# Side-chain swaps in a nanobody against a mannitol phosphotransferase component

The target is the mannitol-specific phosphotransferase enzyme IIA component from Bacillota.

Target sequence: MNISNECTYFNLDSMQKMEAIKLAGEKLLENGFIEEAYIQSMLDKEKTDLTYIGNGIAIPHGLNDAKQYVKKSGIVLLHFPEGIDYDENKVFLMIGIAGKDDDHLEILQDIAIKLSEMDFVNSLLSSETKEEFITLFNS

Starting nanobody, our first baseline (each chain numbered sequentially): QVQLQESGGGLVQAGGSLRLSCAASGSTIERALVGWYRQAPGKQREFVAISDSDDTKYAGSVKGRFTISRDNAKNTVYLQMNSLEPEDTAVYYCNVVLQQGVYWGQGTQVTVSA

Every structure and every effect on binding described here is computed, not measured.

## 1. Design I50T+Q99M

Q: What's the likely effect of I50T+Q99M on the binder?

A: No real change is predicted, so the baseline stays. In CDR2, I50 rests against target L105, E106 and Q109. Threonine keeps L105, loses E106 and hydrogen-bonds to Q109, perhaps an even trade. In CDR3, methionine meets target L50 just as Q99 does.

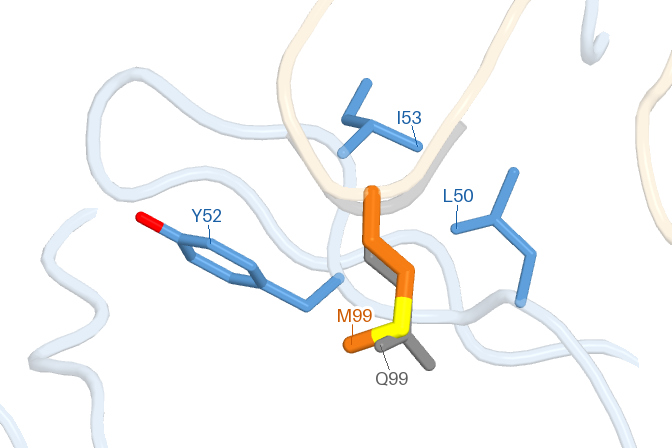
Q99M beside target L50, Y52 and I53, with the old side chain gray, the new one orange and target residues blue. These views use one predicted model apiece and draw its polar contacts as dashes; the description keeps to bonds found in a majority of the models.

## 2. Design D55Y

Q: Say we engineer D55Y into the binder. Gain, loss, or no real change in binding?

A: A predicted loss. D55 in CDR2 forms a salt bridge with target K67 and hydrogen bonds with target N64 and H104. The variant cannot be placed reliably, but tyrosine removes the charge, and its ring may fit poorly here.

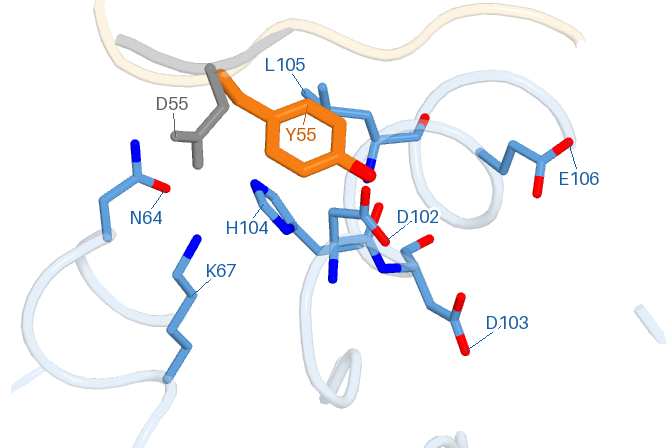
D55Y overlaid on the earlier pose, near target N64, K67 and H104.

## 3. Design I50M+L98K

Q: Does I50M+L98K undermine what the baseline already does well against the target?

A: Yes, it is predicted to. Methionine replaces a branched side chain lying against the target helix around L105, while lysine adds charge where CDR3 grazes target Y52 and I53. With no dependable structure and both swaps made together, we cannot blame either.

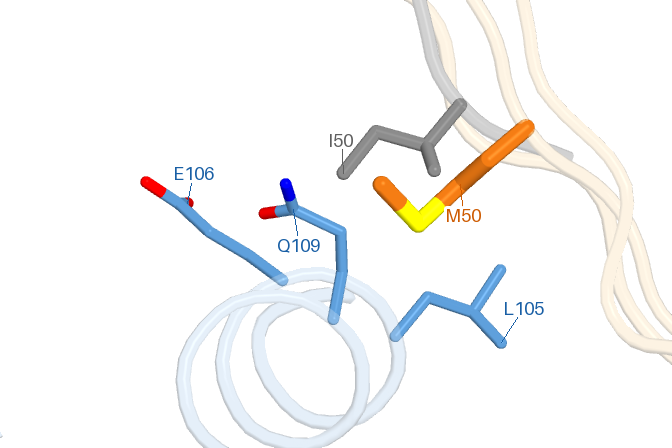
I50M with target L105, E106 and Q109.

## 4. Design D55I

Q: If we introduce D55I, should we expect the binder to improve?

A: No, expect a decline. Isoleucine cannot reproduce aspartate's polar bonds to target N64, K67 and H104. Its stiff, branched shape may offer little in return, though the modelled complex is too uncertain to show this.

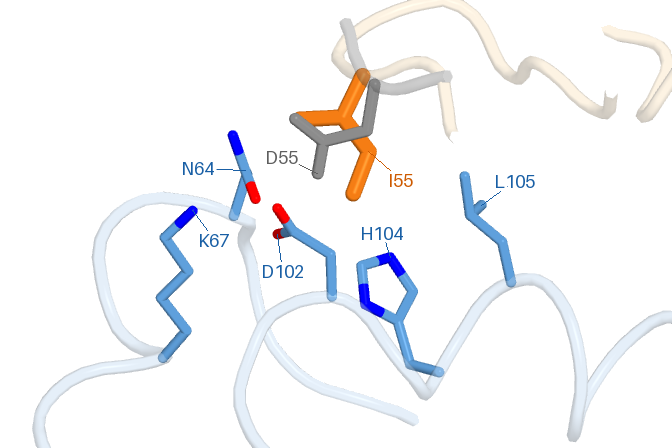
D55I with target N64, K67 and H104.

## 5. Design L33T

Q: What's the likely effect of L33T?

A: A loss in binding is predicted. L33 in CDR1 nestles against target L108 and Q109. The new contacts are unresolved, but threonine is shorter and more polar, so it probably covers this patch less well.

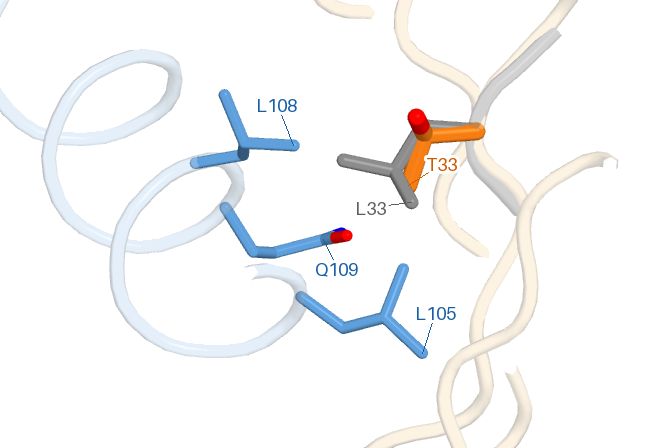
L33T overlaid on the earlier pose, near target L105, L108 and Q109.

## 6. Design L33N

Q: Say we build L33N into the binder. Gain, loss, or no real change?

A: A large predicted loss. No trustworthy pose emerges, but asparagine would bring a polar amide to the greasy target L108. Together with L33T, this suggests the site needs leucine's nonpolar bulk.

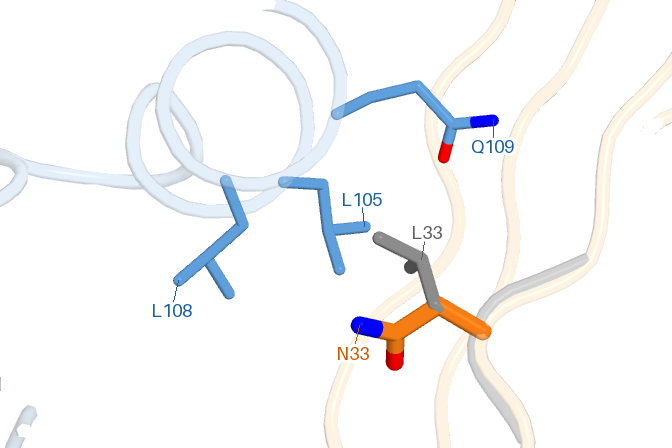
L33N overlaid on the earlier pose, near target L105, L108 and Q109.

## 7. Design V102P

Q: Does V102P undermine what the baseline does well?

A: Yes, by prediction it does. V102 in CDR3 sits against target A112 and S116. Proline restricts the backbone and removes its amide hydrogen, which may distort the loop, although the variant's placement is uncertain.

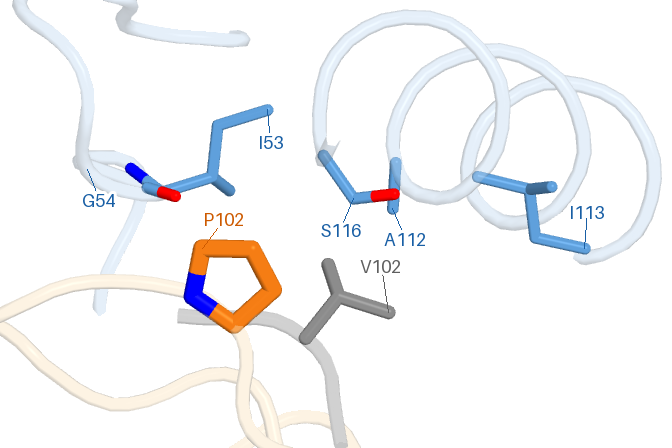
V102P with target A112, I113 and S116.

## 8. Design R31Y

Q: If we introduce R31Y, should we expect improvement?

A: No, expect no meaningful change. R31 in CDR1 forms a salt bridge with target D49, which tyrosine only brushes. That bridge therefore seems dispensable here. The starting design remains the baseline.

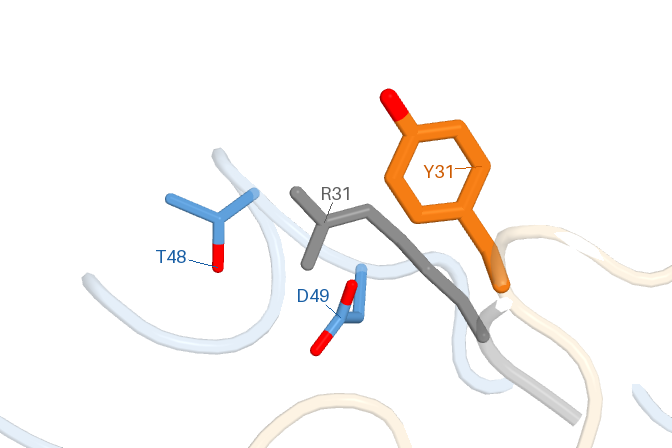
R31Y with target T48 and D49.

## 9. Design R31V+V102Q

Q: What's the likely effect of R31V+V102Q?

A: A predicted loss in binding. Valine cannot pair with target D49 as arginine does, and glutamine is longer than the valine it replaces beside target A112 and S116. Crowding is plausible, but there is no reliable pose, and either swap could be responsible.

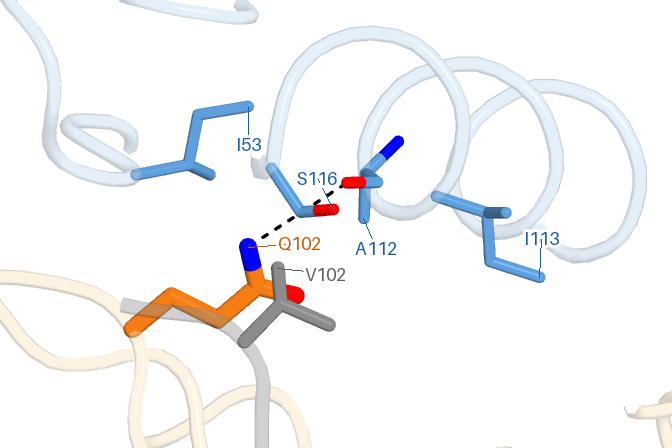
V102Q with target I53, A112, I113 and S116.

## 10. Design L98T

Q: Say we engineer L98T into the binder. Gain, loss, or no real change?

A: A predicted gain, and this becomes the baseline. Leucine and threonine alike only skim target Y52 and I53 from CDR3, and binder D55 loses its hydrogen bond to target H104. The contacts do not explain the improvement.

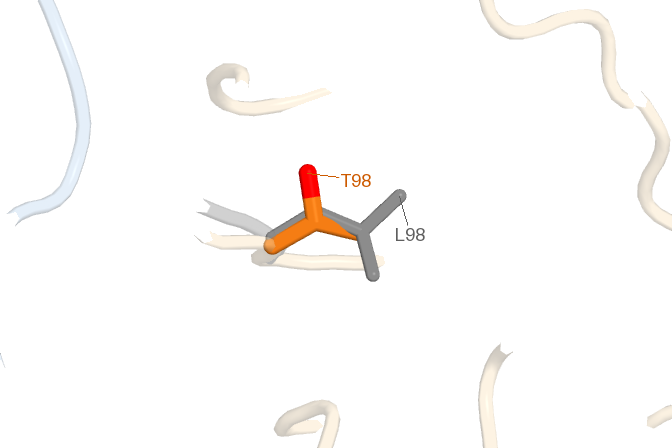
L98T, with no target residue near enough to draw.

## 11. Design D55M+V102T

Q: Does D55M+V102T undermine what the new baseline does well?

A: No, it is predicted to build on it, and both swaps carry forward. M55 gives up the salt bridge to target K67 but lies along target N64, D102 and H104. Its flexible chain may settle where tyrosine and isoleucine cannot. T102 keeps valine's contacts with target A112 and S116, and adds a hydrogen bond to the A112 backbone. This design alone cannot divide the credit.

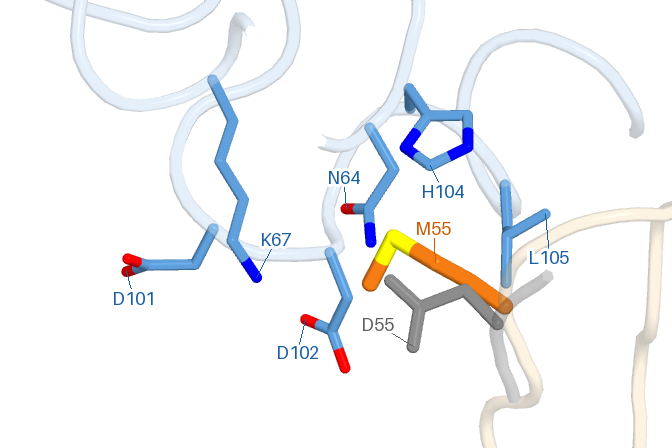
D55M with target N64, K67, D102 and H104.

## 12. Design K57N

Q: If we introduce K57N, should we expect the binder to improve?

A: No, expect a steep decline. K57 in CDR2 forms salt bridges with the target's acidic cluster of D102, D103 and E106. Asparagine hydrogen-bonds to E106 and the D102 backbone, but it is neutral. The positive charge appears to matter greatly, since even a new salt bridge from binder D52 to target K45 fails to compensate.

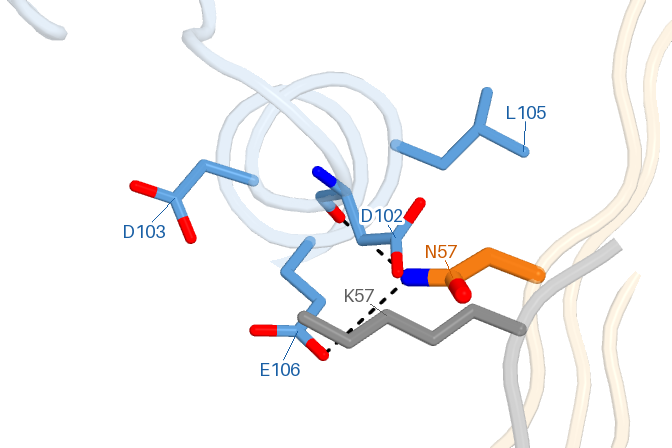
K57N with target D102, D103, L105 and E106.

## 13. Design N95L

Q: What's the likely effect of N95L?

A: A gain in binding is expected, and the swap joins the baseline. N95 in CDR3 hydrogen-bonds to target Q109, whereas leucine leans on target I113. Binder framework residues take over at Q109, with Y37 hydrogen-bonding to it and F47 resting against it. The design thus seems to gain nonpolar contact without stranding a polar group.

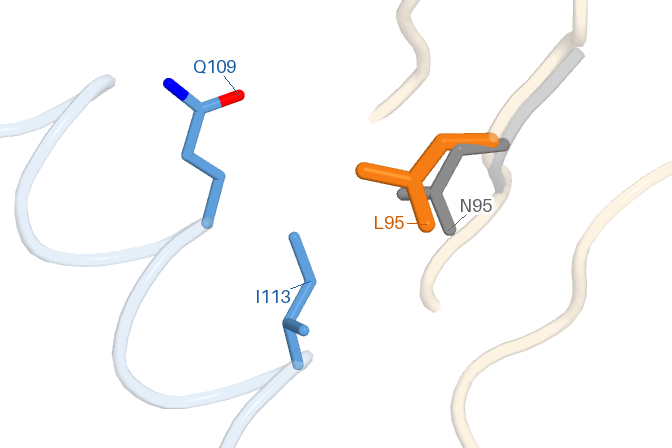
N95L with target Q109 and I113.

## 14. Design E30R

Q: Say we put E30R into the binder. Gain, loss, or no real change?

A: No real change is predicted, and E30 stays. Neither side chain makes lasting contact with the target from this CDR1 position, which probably explains why reversing the charge matters so little.

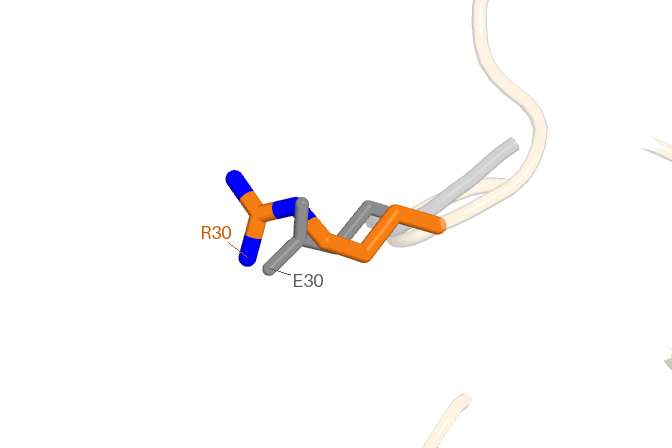
E30R, with no target residue near enough to draw.

## 15. Design T102V

Q: Does T102V undermine what the baseline does well?

A: Yes, and the predicted damage is large. Valine still meets target A112 and S116 but lacks the hydroxyl that bonds to the A112 backbone. Hydrogen bonds from binder R31 and Q99 to the backbones of target D49 and G54, respectively, also vanish. This reversal isolates T102 and suggests that it helps seat the wider interface.

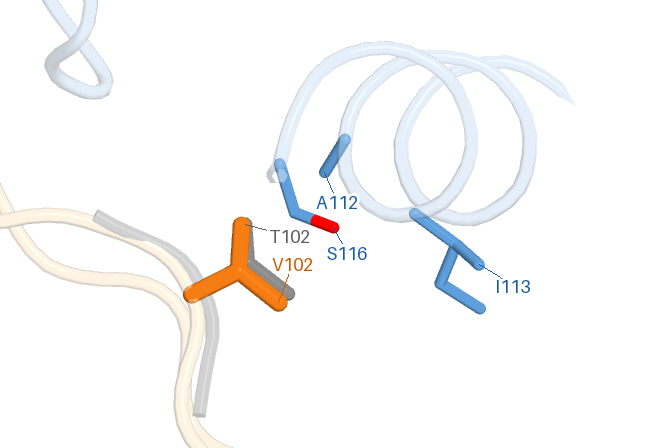
T102V with target A112, I113 and S116.

## 16. Design T98L

Q: If we introduce T98L, should we expect improvement?

A: No, expect a decline, so T98 stays. Either residue makes only glancing contact with target L50, Y52, I53 and G54. The result agrees with design 10, and again the contacts offer no reason.

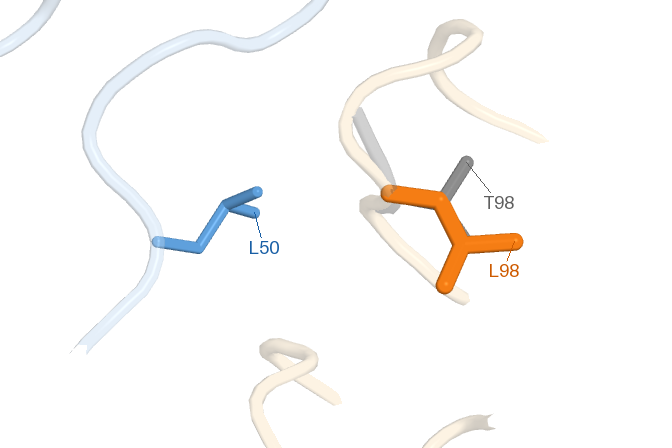
T98L with target L50.

## What this target wants

The best design carries D55M+N95L+L98T+V102T. It is predicted to be far better than the start, and its interface is modelled with confidence.

Final sequence: QVQLQESGGGLVQAGGSLRLSCAASGSTIERALVGWYRQAPGKQREFVAISDSDMTKYAGSVKGRFTISRDNAKNTVYLQMNSLEPEDTAVYYCLVVTQQGTYWGQGTQVTVSA

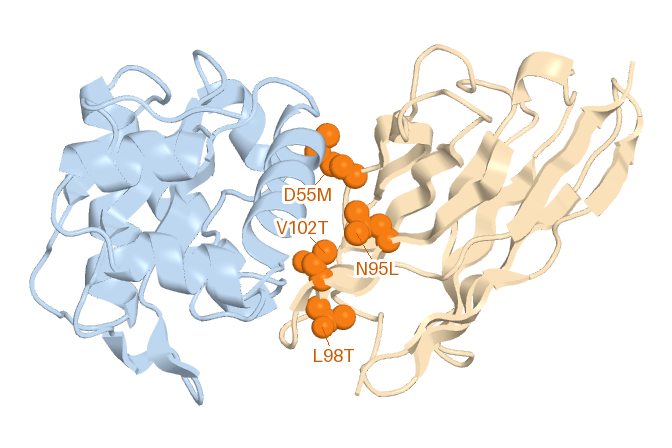
The final complex, with the target pale blue, the binder pale orange and the side chains that differ from the start as orange spheres.

The predictions favor nonpolar cover along the target helix from L105 to I113, supplied by binder L33, I50, L95, V97 and W104, with binder Y37 as a polar partner for target Q109. They strongly favor a positive charge at binder position 57, facing the acidic cluster, and a small hydroxyl-bearing threonine at binder position 102, reaching the target A112 backbone.

Elsewhere on the binder, they prefer threonine to leucine at 98, for reasons unseen. Flexible methionine is accommodated at 55, though its own contribution is never isolated. Positions 30 and 31 tolerate the single swaps tried.

The predictions argue against small polar residues at binder position 33, tyrosine or isoleucine at 55, loss of the charge at 57, and proline or a return to valine at 102.